Designing a nanobody against an AraC effector-binding domain

How can a binder grip a surface that mixes oily side chains, exposed backbone and acidic groups? Covering the nonpolar parts releases water favorably, but each polar group buried along with them needs a new partner. That is the problem posed by this site on an AraC effector-binding domain-containing protein, and the binder here is a nanobody (VHH).

Target sequence: MIDTPTLVKTHRQPTAVIHLTIPRDQMQSVMGSAIHEVMGVVGAEGVVPQDALFAYHLRLEPGIFDFEVGVPVAELITPNGRVIPSHLPAAMVVRTVYHGHYDGLAEAWGQLDQWIADNGHEPVGDFWEVYQAGPETGDDTSKWRTELNRPIK

Starting nanobody: EVQLVESGGRLVRTGGSLRLSCAASGFTTDNYILGWFRQAPGKEREVVAAISSATGRLTHASFVKGRFTISRDNAKNTVYLQMNSLKPEDTAVYYCAAILYGSGDNYYVRFYWGQGTQVTVSS

Predicted complex (target, then binder):
Amino acid sequence: MIDTPTLVKTHRQPTAVIHLTIPRDQMQSVMGSAIHEVMGVVGAEGVVPQDALFAYHLRLEPGIFDFEVGVPVAELITPNGRVIPSHLPAAMVVRTVYHGHYDGLAEAWGQLDQWIADNGHEPVGDFWEVYQAGPETGDDTSKWRTELNRPIK
Amino acid sequence: EVQLVESGGRLVRTGGSLRLSCAASGFTTDNYILGWFRQAPGKEREVVAAISSATGRLTHASFVKGRFTISRDNAKNTVYLQMNSLKPEDTAVYYCAAILYGSGDNYYVRFYWGQGTQVTVSS
Repeated sequence: MIDTPTLVKTHRQPTAVIHLTIPRDQMQSVMGSAIHEVMGVVGAEGVVPQDALFAYHLRLEPGIFDFEVGVPVAELITPNGRVIPSHLPAAMVVRTVYHGHYDGLAEAWGQLDQWIADNGHEPVGDFWEVYQAGPETGDDTSKWRTELNRPIK
Repeated sequence: EVQLVESGGRLVRTGGSLRLSCAASGFTTDNYILGWFRQAPGKEREVVAAISSATGRLTHASFVKGRFTISRDNAKNTVYLQMNSLKPEDTAVYYCAAILYGSGDNYYVRFYWGQGTQVTVSS
């Protein structure tokens, strides 16, 4: 279930990320170690996350996720291992919040893209998810919140 | 449940000083950062200063240039922001925040926010 989408103007946002290109079925197996590595570097540099963990998908490709996982930051980090400085884009985005378990994310994106088409907008190839509330809140997945951001032309 | 309650925001003159307090409670883990953010009208919320719970490391935004100092009293579960040499551009709502993070099978970075306390710096 998604909330009613809104249009939001975003600004270029510095990030600390790991870039991964993986088969779609491997995402769960790599996320924990990637996040641990990002948070370790961010903590060692004394950099403060400005918002929740995100995954920024650079392109849609069948069978593959090509994305940056990390956190927004106020100051660029120094590259350390796989952790690199990057940015979330300045764009006009269609934004919503998905309520539920991560298994429903593909359907939620389909609903958002349908809304975008129905409202006369044209999506760009990149998109990102912000994991506002998830498993750390407990087993009631109705309390889980994932922000969806789809840039449009 | 993490709870954060700010206090101490008020009107002060340029060049003045002010100390903000945040009573913090409800942490079930040592994996968190406590900090201060601010938001001026029409602007995005920005980090001011933070303390890592795990390491005690302090971080201050470059725009404060030694004017603001974050500190923590663990006995009272209270974090402070000492603000000196205040300028009109420091006018904002100041928010206490807790950033909780996990790893392994329960990966997340989650923010908890206080209600905000208004700081106004007059010329």

Every structure and binding outcome below is computed, and none comes from an experiment. Residues are numbered sequentially along each chain, without an antibody numbering scheme.

In the starting model, the binder's framework and CDR2 loop meet the target from Ala44 to Val48, while CDR3 spreads over the target's Met39 helix, its Pro49 to Leu53 loop and its Glu136. Swaps always refer to the binder. Each mutant is made from and compared with the current lead, which at first is the starting nanobody.

1. Problem: Label the Arg57Thr mutant as gain, loss or neutral for predicted binding. Solution: Neutral, so the swap is not kept. Binder Arg57 in CDR2 hydrogen-bonds to the backbone of target Ala44 and Glu45, whereas the shorter threonine only grazes this helix end. New packing of binder Ile33 on target Pro49 and binder Ser52 on target Gly43 may make up the difference.

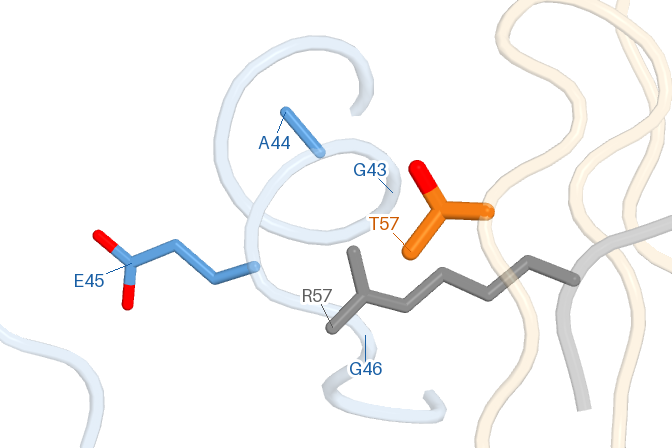
Arg57Thr beside target Gly43, Ala44, Glu45 and Gly46, with the old side chain gray, the new one orange and target residues blue. Dashes in these pictures mark polar contacts in a single prediction; only those that persist from model to model count as bonds in the text.

2. Problem: With Tyr108Phe swapped in, is the binder predicted to hold the target any differently? Solution: Not really, and the current lead stays. Either ring at this CDR3 position rests against target Glu136, which suggests that the tyrosine hydroxyl adds little.

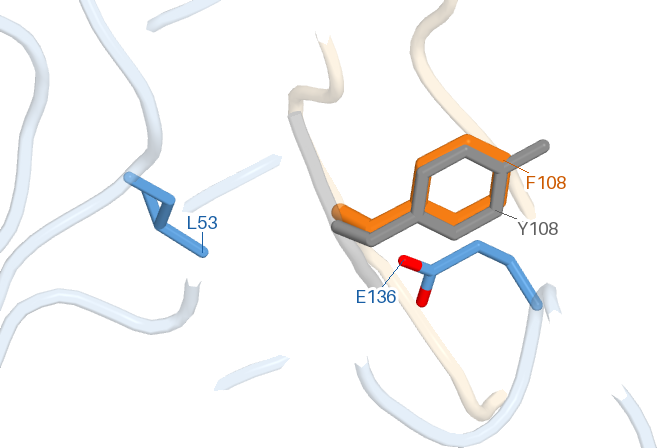
Tyr108Phe with target Leu53 and Glu136.

3. Problem: Say whether Ile99His, Arg110Ser and Phe111His together raise predicted binding. Solution: They don't; they lower it sharply and are dropped. In the current lead, binder Ile99 and Phe111 cover the target loop around Pro49, and binder Arg110 forms a salt bridge with target Glu136. The mutant has no reliable modelled placement. Losing nonpolar cover and a charge pair at once is a plausible cause, but the swaps cannot be judged separately.

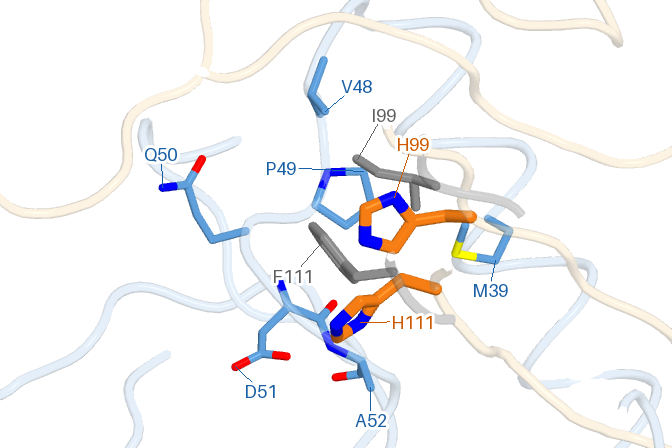
Phe111His and Ile99His with target Met39 and the Val48 to Ala52 loop.

4. Problem: The claim is that Tyr107Ala, Tyr108Pro and Val109Tyr together would impair recognition of the target. True? Solution: True, predicted recognition is impaired, and the current lead stands. Binder Tyr107 normally lies on target Met31, Gly32 and Ile35, and binder Val109 nestles among target Met39, Ala52, Leu53 and Val71. The mutant's contacts are uncertain. Alanine removes a ring, proline constrains CDR3 and tyrosine may crowd the valine's site, so any of them could contribute.

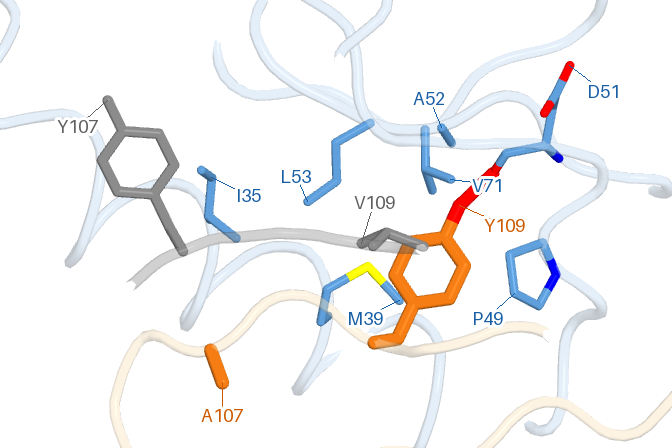
Val109Tyr and Tyr107Ala with target Ile35, Met39, Leu53 and Val71.

5. Problem: Does predicted binding survive Tyr107Leu and Val109Trp intact? Solution: No, it weakens greatly, and neither swap is kept. No dependable pose emerges. Tryptophan may be too large for the nonpolar hollow by target Met39 and Leu53, although the binder also gives up its aromatic contact with target Ile35.

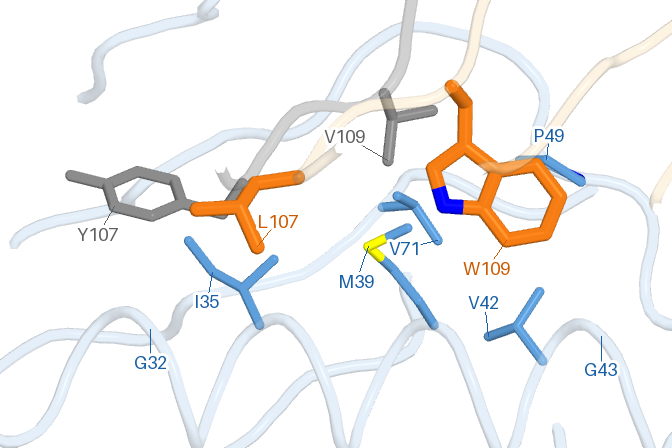
Val109Trp and Tyr107Leu with target Gly32, Ile35, Met39, Pro49 and Val71.

6. Problem: Determine whether predicted binding rises after Phe111Asn. Solution: No, it stays flat, and phenylalanine remains. The ring's packing along target Pro49 to Ala52 gives way to a hydrogen bond with the Pro49 backbone, and the binder shifts. Its Val47 and Ala50 leave target Val48 and its Arg57 loses the bond to target Ala44, while contacts form with target Gln28, Ile35 and Gly43. These changes appear to cancel.

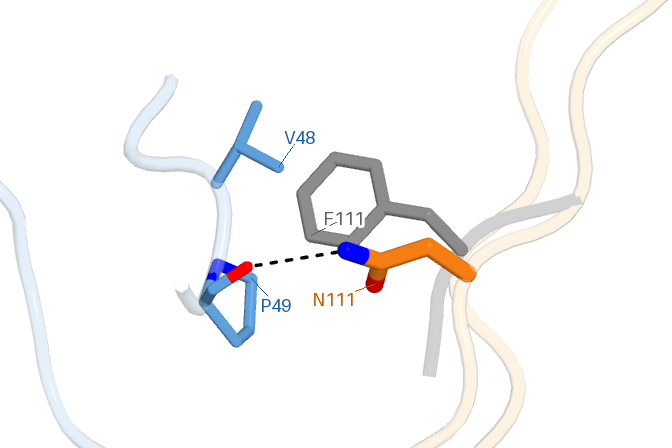
Phe111Asn with target Val48 and Pro49, the old binder laid onto the new pose.

7. Problem: Label the mutant carrying Arg57Ser, Tyr101Arg and Phe111Leu as gain, loss or neutral. Solution: A large predicted loss, so it is set aside. The swaps replace side chains that meet target Ala44, Met39 and the Pro49 loop, and the mutant cannot be placed with confidence. A charged arginine may suit the target's nonpolar Met39 poorly, but that swap is not isolated.

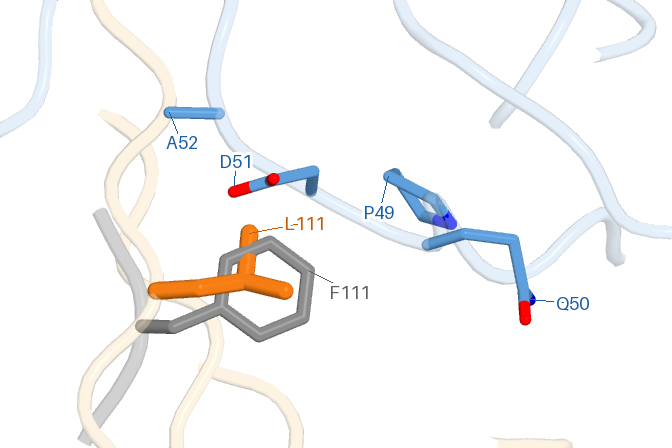
Phe111Leu with target Pro49, Gln50, Asp51 and Ala52.

8. Problem: If we swap in Tyr107Trp, does the binder hold the target any differently? Solution: Yes, it is predicted to hold on far better, and this mutant becomes the current lead. Tryptophan keeps the tyrosine's contacts with target Met31, Gly32 and Ile35, reaches target Leu53, Tyr102 and Tyr131, and both touches and hydrogen-bonds to target Gln28. The broader ring, with its NH donor, probably fills this largely nonpolar surface more fully. Elsewhere, binder Ile33 and Asn106 pick up target Pro49 and Pro135, respectively.

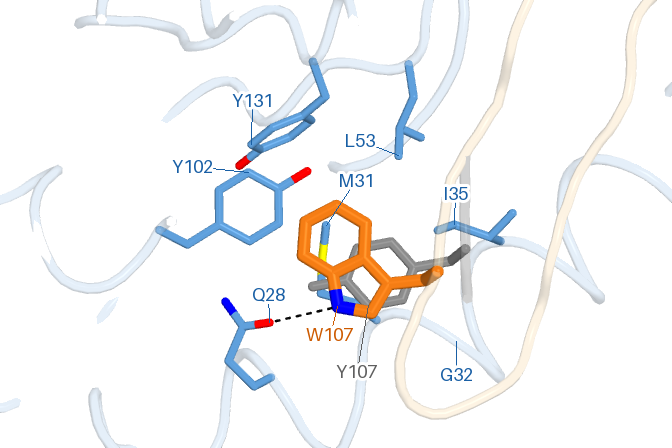
Tyr107Trp among target Gln28, Met31, Gly32, Ile35, Leu53, Tyr102 and Tyr131.

9. Problem: Say whether Phe111Trp raises predicted binding. Solution: It doesn't; it lowers it, and the swap is discarded. Both rings lie against target Pro49, Gln50 and Asp51, so the contacts do not explain the drop. The extra bulk finds no new partner here.

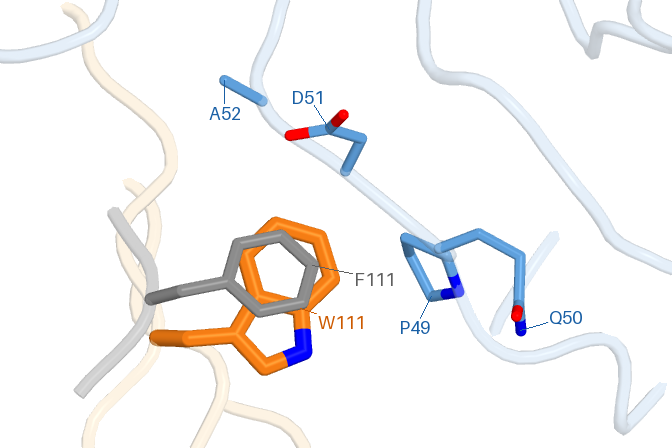
Phe111Trp with target Pro49, Gln50, Asp51 and Ala52.

10. Problem: The claim is that Thr59Val with Val109Trp would impair recognition. True? Solution: True, predicted recognition is severely impaired, and the current lead is unchanged. Binder Thr59 hydrogen-bonds to the backbone of target Gly46, which valine's side chain cannot do. Tryptophan may again overfill the space by target Met39, Leu53 and Val71. With no trustworthy pose for the mutant, both reasons remain inferences.

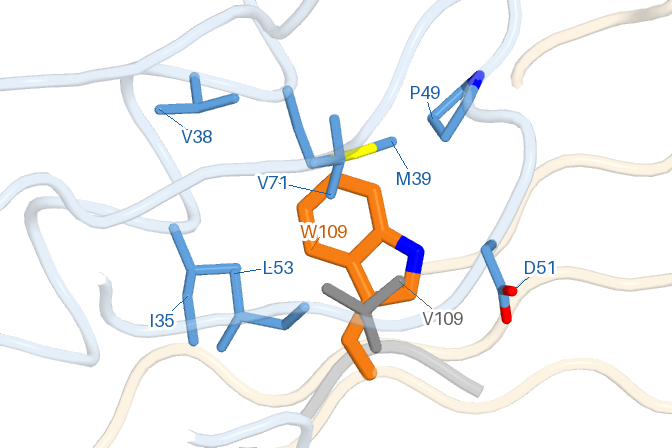
Val109Trp with target Ile35, Val38, Met39, Leu53 and Val71.

11. Problem: Does modelled binding survive Tyr101Phe, Tyr108Leu and Arg110Tyr intact? Solution: No, it weakens greatly, and the swaps are dropped. In the current lead, binder Tyr101 touches target Met39, while binder Tyr108 and Arg110 meet target Glu136. A neutral tyrosine cannot replace the arginine's salt bridge, which may matter, but the mutant's position is unresolved and the other swaps could share the blame.

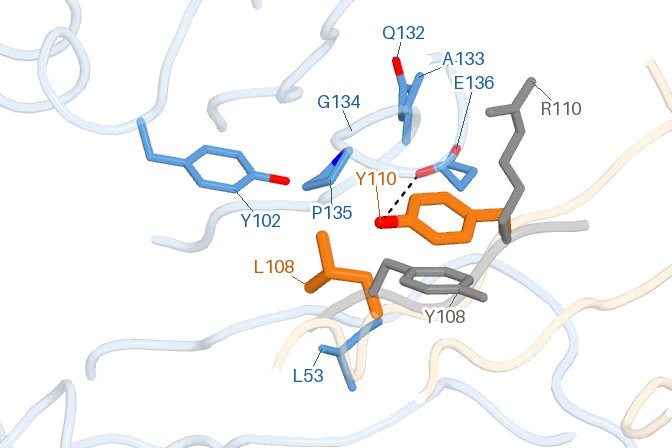
Arg110Tyr and Tyr108Leu with target Leu53, Tyr102 and Gln132 to Glu136.

12. Problem: Determine whether predicted binding rises after Ser52Asn, Arg57Tyr and Phe111Ile. Solution: Yes, it rises, and all three swaps enter the current lead. Their own contacts actually thin out: binder Asn52 only brushes target Gly43, binder Tyr57 rests on target Ala44 without the arginine's hydrogen bond, and binder Ile111 retains only target Asp51. However, binder Val109 gains a backbone-to-backbone hydrogen bond with target Leu53. Better seating of CDR3 may explain the gain, though no single swap can claim it.

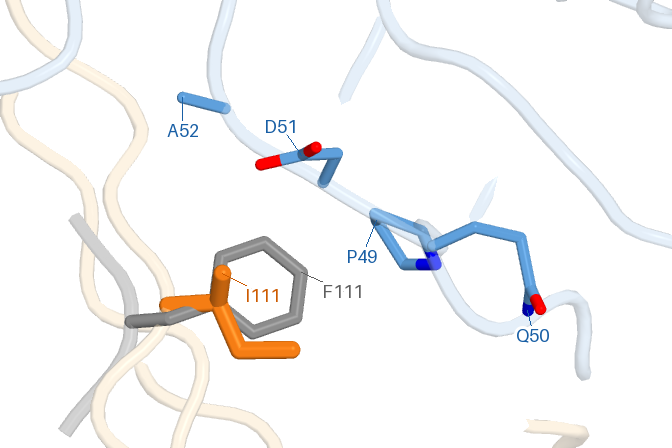
Phe111Ile with target Pro49, Gln50, Asp51 and Ala52.

13. Problem: Label the mutant carrying Asn52Asp, Tyr57Arg and Tyr101Leu as gain, loss or neutral. Solution: A large predicted loss, so it is not kept. Binder Asp52 skims target His36 instead of Gly43, and the restored Arg57 finds no stable partner, while binder Leu101 still meets target Met39. The backbone bond to target Leu53 disappears, as does packing by binder Ile33 and Ser103. The new charges in CDR2 may unsettle the wider interface.

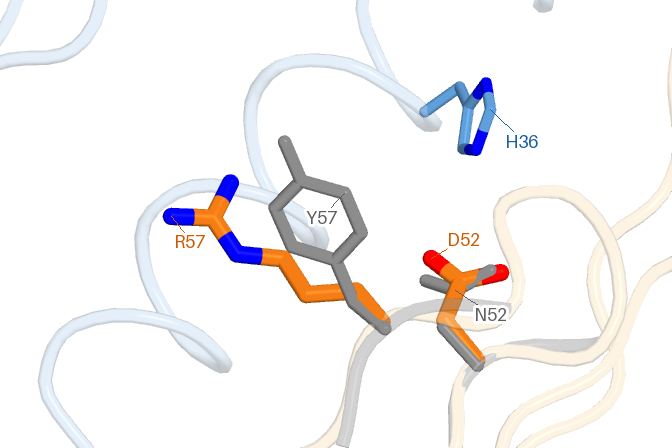
Tyr57Arg and Asn52Asp with target His36, the old binder laid onto the new pose.

14. Problem: With Asn106Ile swapped in, is the binder expected to hold on any differently? Solution: Not really, so asparagine stays. Isoleucine at this CDR3 position keeps target Pro135 and adds target Glu136, and binder Ser103 reaches target Ile35. Binder Arg110 meanwhile stops packing against Glu136, so the exchange seems about even.

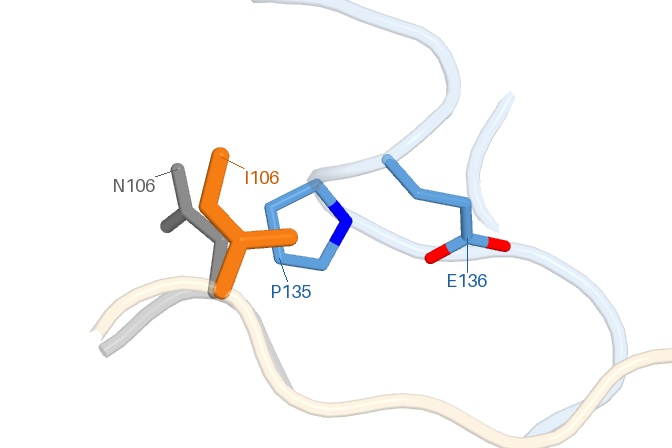
Asn106Ile with target Pro135 and Glu136.

15. Problem: Say whether Leu58Ile with Tyr101Leu raises predicted binding. Solution: It does, and both swaps join the current lead. Binder position 58 in CDR2 has no lasting target contact before or after, and Leu101 takes over the tyrosine's place on target Met39, a reasonable nonpolar match. Binder Thr55 now meets target Gly43 and framework Ser62 hydrogen-bonds to target Glu75, while binder Ile33, Phe37 and Thr59 lose some packing. The benefit may therefore be indirect, and it cannot be assigned to either swap.

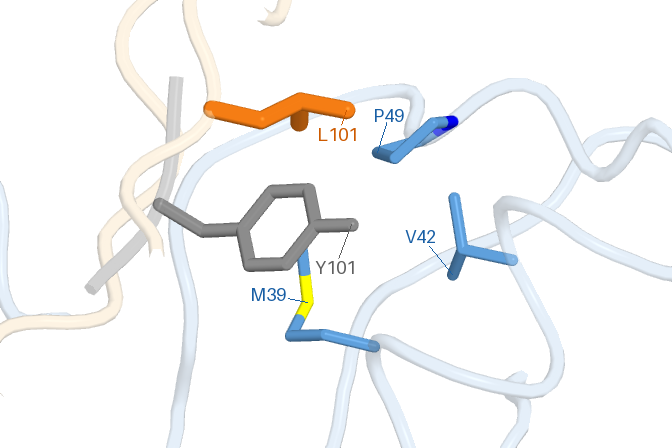
Tyr101Leu with target Met39, Val42 and Pro49.

16. Problem: The claim is that Thr55Pro would impair recognition. True? Solution: True, predicted recognition suffers badly, and threonine stays. Proline gives up the contact with target Gly43, and the hydrogen bonds between binder Ser62 and target Glu75 vanish too. Because proline restricts the backbone and lacks an amide hydrogen, it may reshape CDR2 and disturb contacts beyond its own.

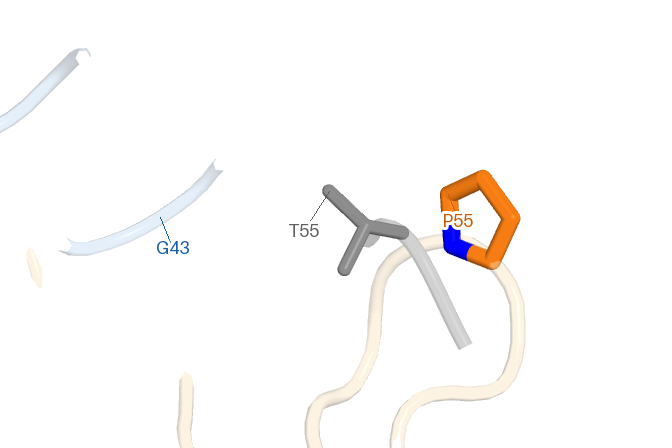
Thr55Pro with target Gly43.

17. Problem: Does predicted binding survive Asn52Arg, Tyr57Ile and Tyr108Phe intact? Solution: No, it weakens, and the current lead stands. Binder Arg52 gains hydrogen bonds to the backbone of target Val42 and Val47, but Ile57 makes only glancing contact where tyrosine covers target Ala44 to Gly46. Binder Thr55 and Leu101 also lose target Gly43 and Met39, respectively, while Phe108 keeps target Glu136. The lost packing appears to outweigh the new bonds.

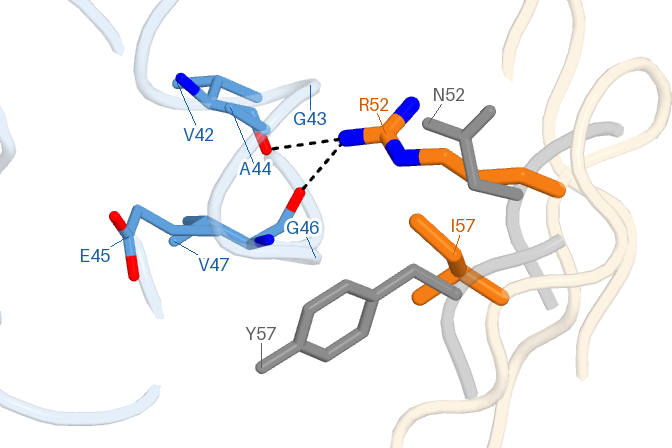
Tyr57Ile and Asn52Arg with target Val42 to Val47.

18. Problem: Determine whether predicted binding rises after Tyr108Arg and Ile111Val. Solution: No, it falls steeply, and neither swap is kept. Arginine might seem a natural partner for target Glu136, but it replaces a ring that already lies there, while valine shortens the side chain touching target Gln50 and Asp51. The mutant yields no convincing pose, so the cause stays open.

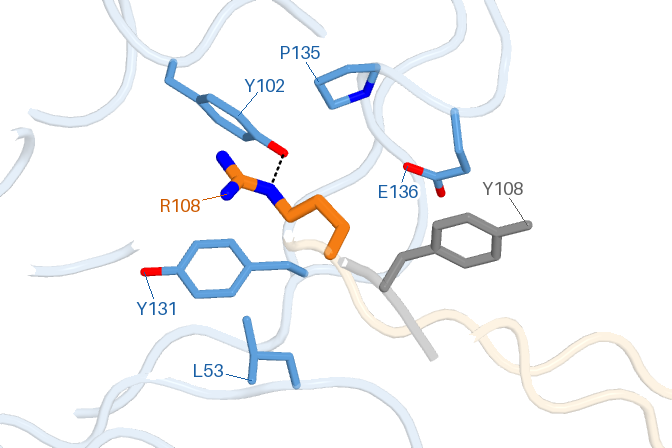
Tyr108Arg with target Leu53, Tyr102, Tyr131, Pro135 and Glu136.

The best design overall is mutant 15, which carries Ser52Asn, Arg57Tyr, Leu58Ile, Tyr101Leu, Tyr107Trp and Phe111Ile. It is predicted to bind far better than the starting nanobody, and its interface is modelled with confidence.

Final sequence: EVQLVESGGRLVRTGGSLRLSCAASGFTTDNYILGWFRQAPGKEREVVAAINSATGYITHASFVKGRFTISRDNAKNTVYLQMNSLKPEDTAVYYCAAILLGSGDNWYVRIYWGQGTQVTVSS

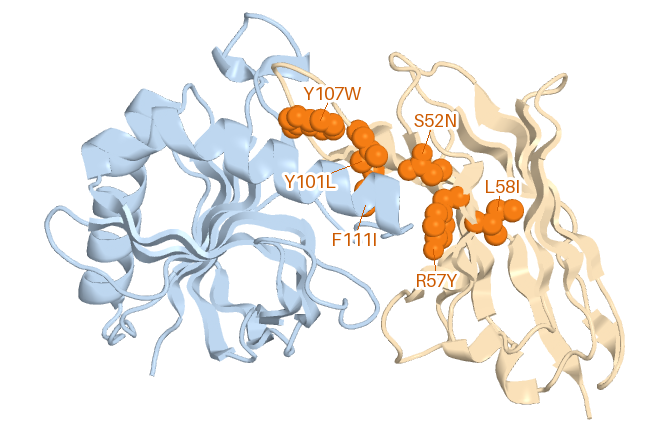
The whole final complex, with the target pale blue, the binder pale orange and side chains that differ from the start as orange spheres.

What does this target want from a binder? In CDR3, the predictions favor nonpolar side chains sized to their sites. Tryptophan at binder position 107 has the clearest support, as the only swap to bring a gain alone. Its partners vary between models, and in the final complex it lies on target Ile35, His36 and Met39 and hydrogen-bonds to His36. Around it, the favored binder has Leu101 and a small Val109 against target Met39, Ile99 on target Pro49, an aromatic ring at 108 against target Glu136, and Ile111 by target Gln50 and Asp51.

Outside CDR3, the predictions favor binder Thr55 on target Gly43, Tyr57 across target Ala44 to Gly46, and small hydroxyl-bearing residues at 59 and 62 to hydrogen-bond with target Gly46 and Glu75. Binder Phe37, Val47 and Ala50 supply nonpolar cover around target Val48 and Gln50. The choices at binder positions 57, 101 and 111 are supported only in combination with other swaps.

The predictions disfavor proline at binder position 55 and tryptophan at 111. Less certainly, since the evidence comes from combined swaps, they also disfavor large rings at 109, losing the ring at 108 or the arginine at 110, and placing a charge at 52.